# A minibinder for an archease domain-containing protein

Our target is an archease domain-containing protein from Candidatus Acetothermia bacterium.

Target sequence: MEEIIIQRDEQNRILGLTGRGMEEGSLATTSTLHFLQATISSMTDYLHVTPDFSVGKELHLVVDRSDSHLNREIDAIMETLVIGLKMLAKEYPGDFVVHEATVSIRV

Starting binder sequence: SLREEVRDFLRRVARRNRGRLSDAQLAYAFQIVLDMAEEMGEDSPEEIFVEEMAEYVEGVTEEKLRRIAEKVREQRRQ

Computed backbone of the complex, before any changes:
Amino acid sequence: MEEIIIQRDEQNRILGLTGRGMEEGSLATTSTLHFLQATISSMTDYLHVTPDFSVGKELHLVVDRSDSHLNREIDAIMETLVIGLKMLAKEYPGDFVVHEATVSIRV
Amino acid sequence: SLREEVRDFLRRVARRNRGRLSDAQLAYAFQIVLDMAEEMGEDSPEEIFVEEMAEYVEGVTEEKLRRIAEKVREQRRQ
């Protein structure tokens, strides 16, 4: 089962996402990576910010929010990605799920 | 090795964010480090996290980074 976990801060802004259970040759995995590449390309080519993206045993995306003037644009791109992933999960019920988690930190 | 991978990851995140990371972003980065450590065994990733982020992230102290790492570990034990 492929699982995507959307990681948000306490203000509901997306920090990134973690992917688990990706499977080579799977249509759900291939589609997920396609959406992610489009998202990353939008950020690098249009907004000139560079998220960190890695694929090992787990997939990790870390959003670049270093330019606070771009938060609206970054949010729009990331929320569109989340909508797309949720639509994809409806196409593969039982094989692909999207969850959300909040990173809660008080120090 | 795990040390090299964790160090490379943390430097990339800090550099790509131009040294500007919120507490939530730092906590999320450490969650990823713990995921990496679970896959590969053995090192104490807290010290690498504190060392790299204190050097490359603006306006954060080693003490704060240790508190963030401890909080993340506490949450994961549940």

Every structure and binding outcome here is a computational prediction, and none comes from an assay.

## Step 1: Position 32

We begin by changing the binder's isoleucine 32 to asparagine, and the predicted interaction with the target suffers. Ile32, in the second helix, rests against His60 on a target strand. Asparagine keeps that contact and adds a hydrogen bond to the histidine, while the binder's Lys64 loses touch with the target's Val107. The new bond apparently does not repay the loss of nonpolar surface, so we keep the starting design.

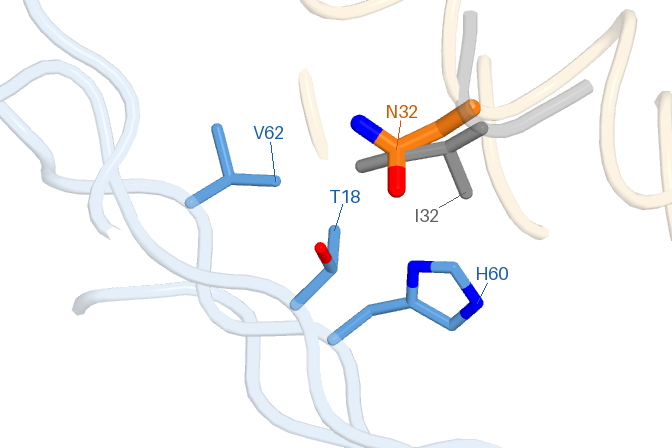
Isoleucine 32 to asparagine beside Thr18, His60 and Val62, with the old side chain gray, the new one orange and the target's residues blue. These views use one predicted model apiece and draw its polar contacts as dashes; a bond that most other predictions lack is treated as absent in the text.

## Step 2: Positions 18 and 32

With arginine 18 to histidine and isoleucine 32 to threonine in place, predicted binding is much weaker than for the running best. Binder position 18, in a loop, still touches the target's Ser66, and position 32 still touches its His60. But the binder's Arg16, Asn17 and Arg20 lose their hydrogen bonds to the target backbone. That stretch may have loosened, though we cannot say which mutation is responsible.

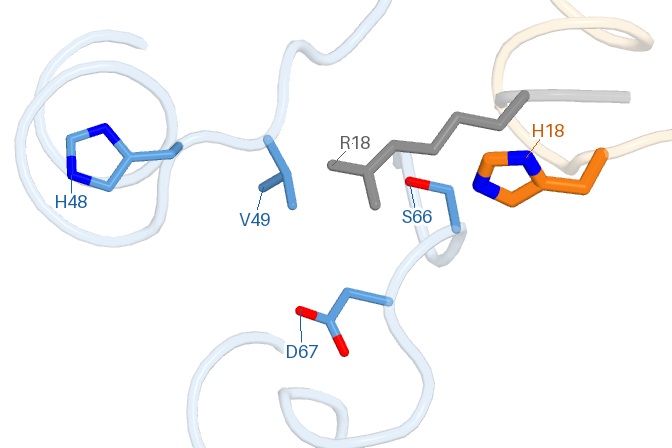
Arginine 18 to histidine, with the target's His48, Val49, Ser66 and Asp67.

## Step 3: Positions 24 and 27

Now we look at alanine 24 to phenylalanine with alanine 27 to serine. The predicted call is a sharp reduction in binding. In the binder's second helix, Ala24 sits against the target's Leu15 and Ala27 against its Ile105. The phenylalanine leaves Leu15 for Asp9, Glu10 and Val103 through Ile105, while the serine brings a hydroxyl to nonpolar Ile105. Elsewhere, the binder's Arg16 loses its salt bridge to the target's Asp52. Either bulk or polarity could be disturbing a close fit.

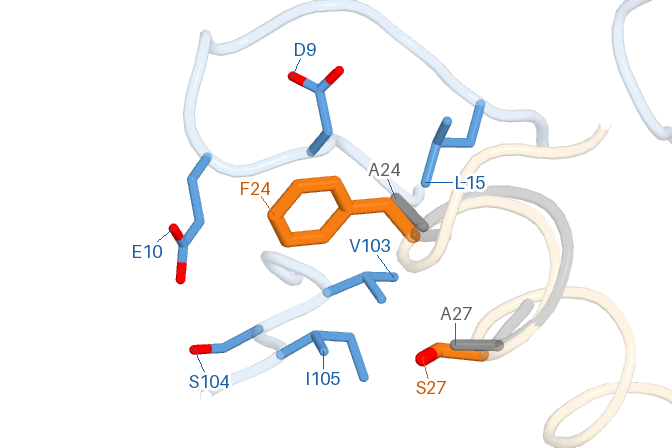
Alanine 24 to phenylalanine and alanine 27 to serine, with the target's Asp9, Glu10, Leu15, Val103, Ser104 and Ile105.

## Step 4: Positions 18 and 28

We change arginine 18 to methionine and tyrosine 28 to methionine, and modelled engagement of the target wanes steeply. The binder's Tyr28 lies across the target's Gln7, Leu15, Gly16 and Val62, and hydrogen bonds to the backbone of Leu17 and Leu61. Methionine covers the same patch without those bonds, and the binder's Phe9 and Val13 come away from Val62. A flexible chain may be a poor substitute for a flat ring. Still, Met18 could share the blame, even though it stays against the target's Ser66.

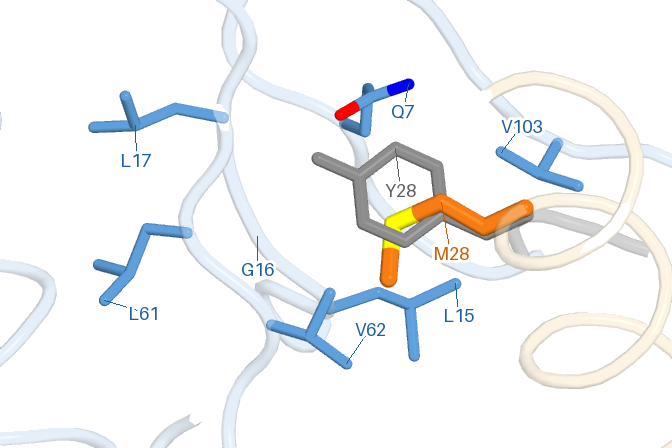
Tyrosine 28 to methionine, with the target's Gln7, Leu15, Gly16, Leu17, Leu61, Val62 and Val103.

## Step 5: Position 16

Relative to the running best, arginine 16 to asparagine is predicted to favor complex formation. Arg16, in the binder's first helix, touches the target's Thr50, hydrogen bonds to the Pro51 backbone and forms a salt bridge with Asp52. Asparagine gives up the latter partners and hydrogen bonds to the backbone of Thr50, which it still touches.

Why might losing a salt bridge help? The binder's Arg12 already pairs with Asp52, and a short amide probably costs less to hold still than a long arginine. This variant becomes the running best.

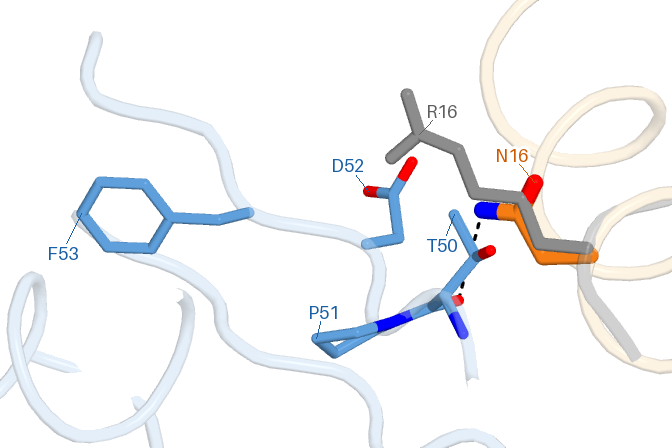
Arginine 16 to asparagine, with the target's Thr50, Pro51, Asp52 and Phe53.

## Step 6: Position 17

Next door we change asparagine 17 to tryptophan, and the predicted interaction suffers. The binder's Asn17 touches the target's Asp64 and hydrogen bonds to the backbone of Arg65. Tryptophan spreads over Val62, Val63, Asp64 and Ser66, bonding to the Val63 backbone instead. Meanwhile the binder's Val13 loses contact with the target's Asp52 and Val62. The large ring may gain its contacts by displacing the first helix, and we keep Asn17.

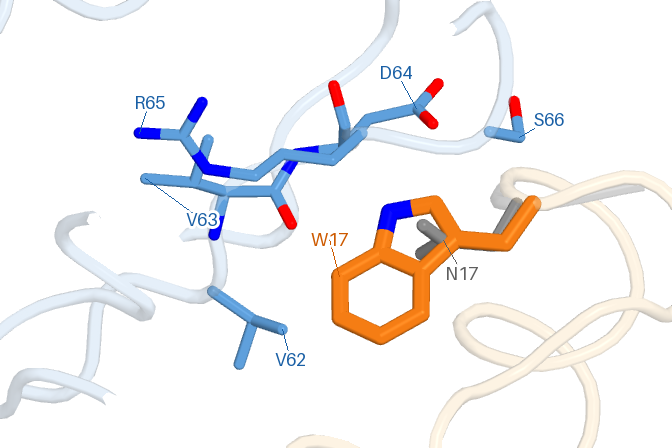
Asparagine 17 to tryptophan, with the target's Val62 through Ser66.

## Step 7: Position 32

With isoleucine 32 to tyrosine in place, binding is expected to be far weaker than for the running best. The ring keeps contact with the target's His60 and adds a hydrogen bond to its Ser54, but the binder's Asp35 loses a salt bridge to the target's Arg20. Again, an added hydrogen bond here brings no net gain. A nonpolar side chain of moderate size seems to suit this spot better.

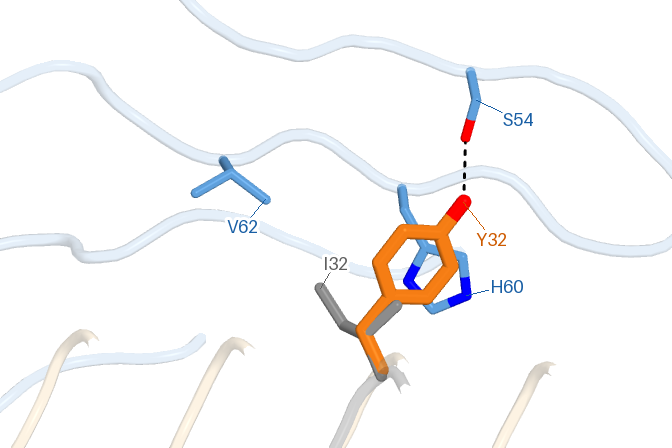
Isoleucine 32 to tyrosine, with the target's Ser54, His60 and Val62.

## Step 8: Positions 12 and 16

Consider arginine 12 to asparagine together with asparagine 16 to tyrosine. The predicted call is greatly reduced binding. The binder's Arg12 forms a salt bridge with the target's Asp52, which the shorter asparagine hardly reaches. Tyr16 leans against the target's Thr50 and Asp52 but lacks the hydrogen bond to the Thr50 backbone. Asp52 is left without its positive partner, a plausible cost, although we cannot separate the two mutations.

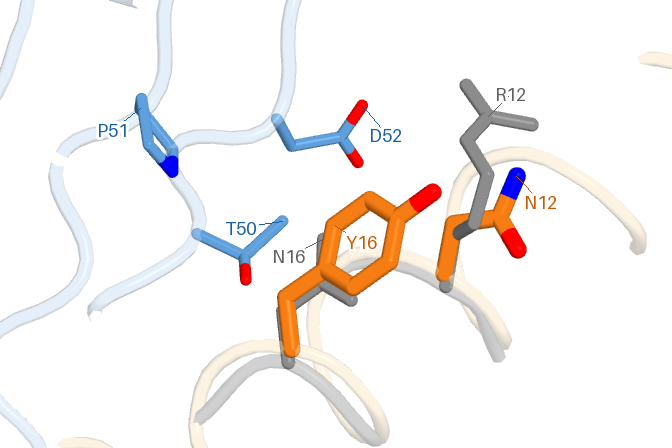
Asparagine 16 to tyrosine and arginine 12 to asparagine, with the target's Thr50, Pro51 and Asp52.

## Step 9: Positions 9 and 25

We change phenylalanine 9 to isoleucine and glutamine 25 to arginine, and predicted engagement falls away sharply. In the running best, the binder's Phe9 rests on the target's Val62, while Gln25 only grazes the target's Leu15, Val63 and Arg65. The variant cannot be placed reliably on the target, so we have no new contacts with which to explain the result.

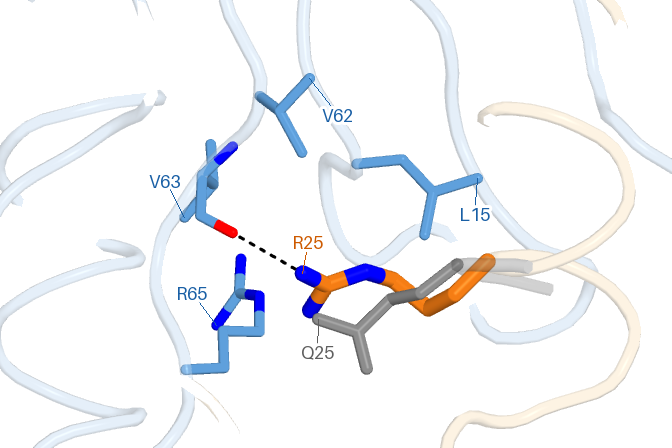
Glutamine 25 to arginine, with the target's Leu15, Val62, Val63 and Arg65.

## Step 10: Positions 17 and 18

Relative to the running best, asparagine 17 to leucine with arginine 18 to tyrosine strongly disfavors the modelled complex. Leu17 lies along the target's Asp64, Arg65 and Ser66 without the hydrogen bond to the Arg65 backbone, and Tyr18 stays against Ser66. Farther off, the binder's Asp35 loses the target's Arg20 and His60, and its Ile68 loses the target's Ile105. This polar target loop may be a poor home for the more hydrophobic pair.

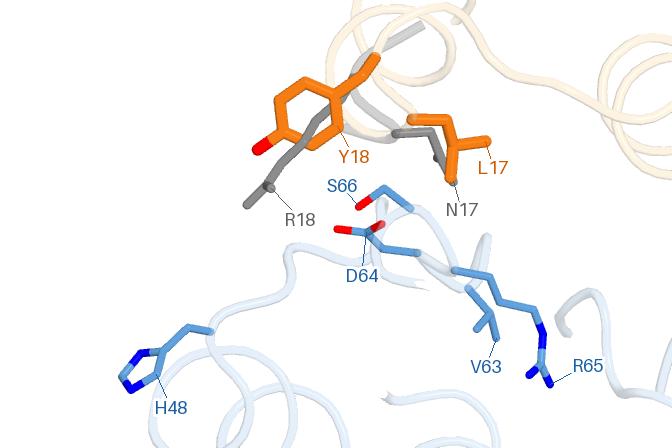
Asparagine 17 to leucine and arginine 18 to tyrosine, with the target's His48 and Val63 through Ser66.

## Step 11: Position 28

Now we change tyrosine 28 to phenylalanine, and the predicted interaction benefits. Removing the hydroxyl removes the hydrogen bonds to the backbone of the target's Leu17 and Leu61. The ring keeps its contacts with Gln7, Leu15, Gly16 and Val62 and now also settles against Leu17 and Thr18. The binder's Phe9 gains contact with the target's His60, although its Asp35 loses the target's His60 and Arg20.

So those hydrogen bonds are dispensable, and what seems to matter is how the ring fits against the strands. We carry Phe28 forward.

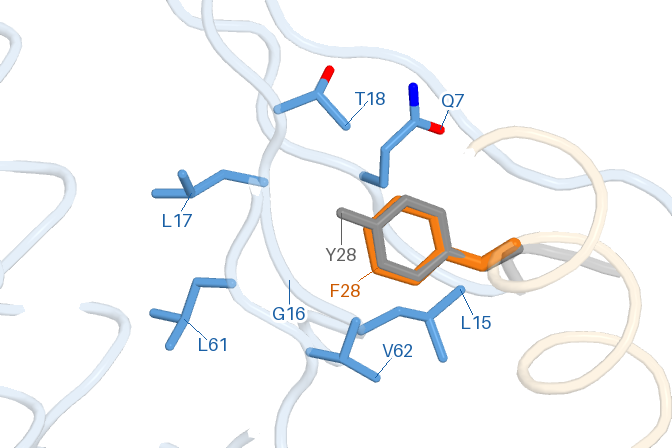
Tyrosine 28 to phenylalanine, with the target's Gln7, Leu15 through Thr18, Leu61 and Val62.

## Step 12: Positions 45 and 71

With proline 45 to leucine and lysine 71 to glutamine in place, predicted binding is stronger than for the running best. Position 45, in the binder's third helix, makes no lasting target contact with either residue. In the fourth helix, Lys71 touches the target's Ile105, whereas glutamine meets Arg106 and hydrogen bonds to its backbone. A neutral amide may suit that positive neighborhood, but Leu45 could also help by affecting the binder's own fold. Both mutations go forward.

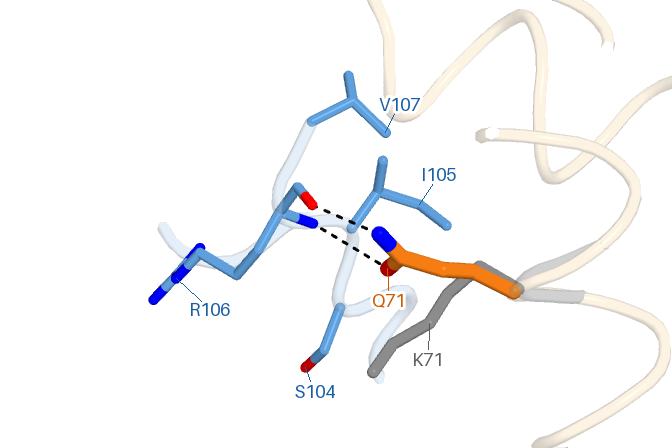
Lysine 71 to glutamine, with the target's Ser104 through Val107.

## Step 13: Positions 12 and 25

Next come arginine 12 to lysine and glutamine 25 to arginine. The predicted call is a large drop in binding. Lys12 preserves the salt bridge with the target's Asp52. Arg25 reaches the target's Leu15 and hydrogen bonds to its Val63 backbone, but also presses against its positively charged Arg65. The binder's Phe9 and Val13 lose the target's His60 and Val62, respectively. Repulsion is a reasonable suspect, and it fits step 9, but neither step tests Arg25 alone.

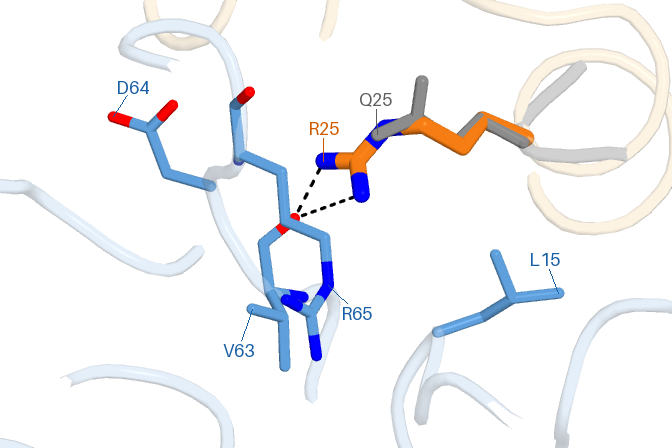
Glutamine 25 to arginine, with the target's Leu15, Val63, Asp64 and Arg65.

## Step 14: Positions 18 and 32

We combine arginine 18 to tyrosine with isoleucine 32 to asparagine, and computed engagement wanes markedly. The binder's Ile32 now touches both Thr18 and His60 of the target. Asparagine hydrogen bonds to His60 but loses Thr18, while Tyr18 remains against the target's Ser66. Asn32 alone was unfavorable in step 1. The larger loss here suggests a further cost from replacing Arg18, though the surrounding design has also changed.

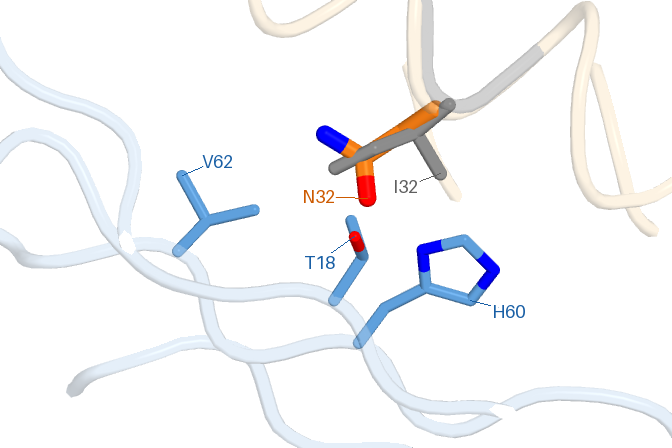
Isoleucine 32 to asparagine, with the target's Thr18, His60 and Val62.

## Step 15: Position 16

Relative to the running best, asparagine 16 to aspartate is predicted to disfavor complex formation. Aspartate still touches the target's Thr50, and its backbone gains a hydrogen bond to the target's Ser66. However, it loses the bond to the Thr50 backbone and puts a negative charge near the target's Asp52. The two side chains are almost the same shape, so charge and the missing hydrogen bond donor are the likely explanation. Asn16 stays.

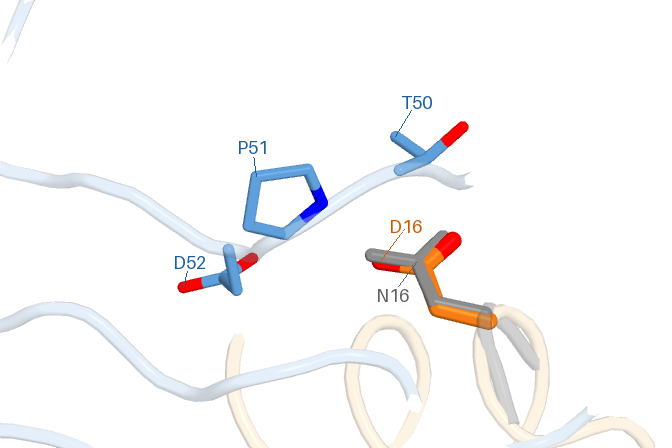
Asparagine 16 to aspartate, with the target's Thr50, Pro51 and Asp52.

## Step 16: Position 17

We change asparagine 17 to glycine, and the predicted interaction is essentially unaffected. Glycine gives up the hydrogen bond to the target's Arg65 backbone and only brushes its Asp64 and Ser66. That bond therefore seems to contribute little overall, and the trouble with tryptophan more likely comes from bulk. The running best keeps Asn17.

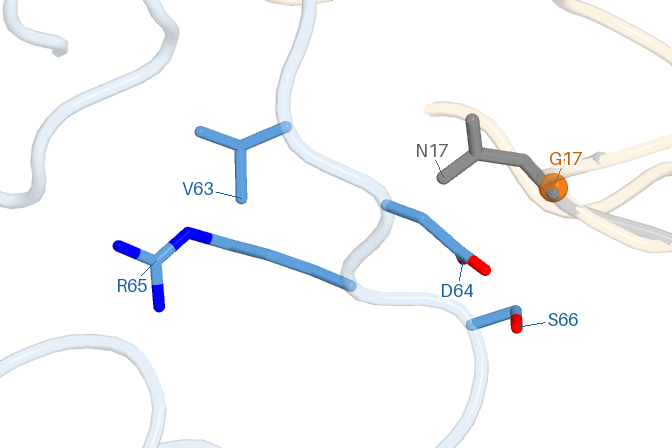
Asparagine 17 to glycine, with the target's Val63 through Ser66.

## What this target wants from a binder

The overall best design comes from step 12 and carries arginine 16 to asparagine, tyrosine 28 to phenylalanine, proline 45 to leucine and lysine 71 to glutamine. Its predicted binding is far better than that of the start, and its interface is modelled with confidence.

Final binder sequence: SLREEVRDFLRRVARNNRGRLSDAQLAFAFQIVLDMAEEMGEDSLEEIFVEEMAEYVEGVTEEKLRRIAEQVREQRRQ

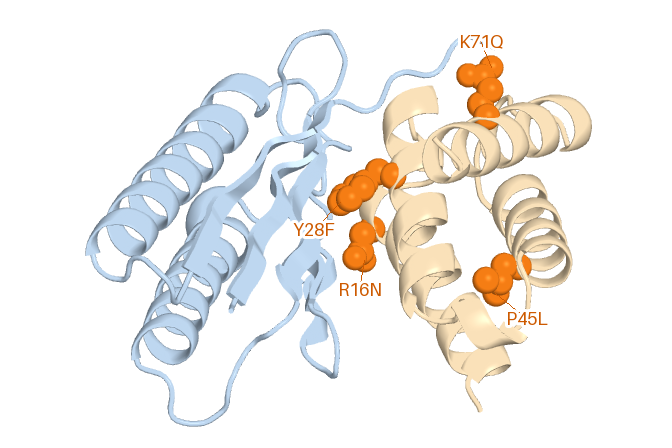
The whole final complex, with the target pale blue, the binder pale orange and the side chains that differ from the start as orange spheres.

At the center, the predictions favor nonpolar side chains against the target's strands. Binder position 28 does best with a plain aromatic ring over Leu15 through Thr18 and Val62, and position 32 with isoleucine against Thr18 and His60. The binder's Phe9 and Val13 also cover the target's Val62, while the small Ala24 and Ala27 fit against the target's Leu15 and Ile105.

Around that center, the predictions favor a short, neutral amide at binder position 16, bonded to the target's Thr50 backbone, with the binder's Arg12 paired to Asp52. Along the target's tail, the binder's Lys64 and Ile68 meet Val107, and its Gln71 and Gln75 bond to the backbone, though the benefit of Gln71 is never separated from that of Leu45.

The predictions argue against asparagine or tyrosine at binder position 32, a negative charge at 16 and a bulky ring at 17. More tentatively, since the evidence comes from paired mutations, they favor keeping the binder's Arg18 and both alanines, and keeping a positive charge at 25 away from the target's Arg65. Throughout, they favor a good fit over simply adding hydrogen bonds.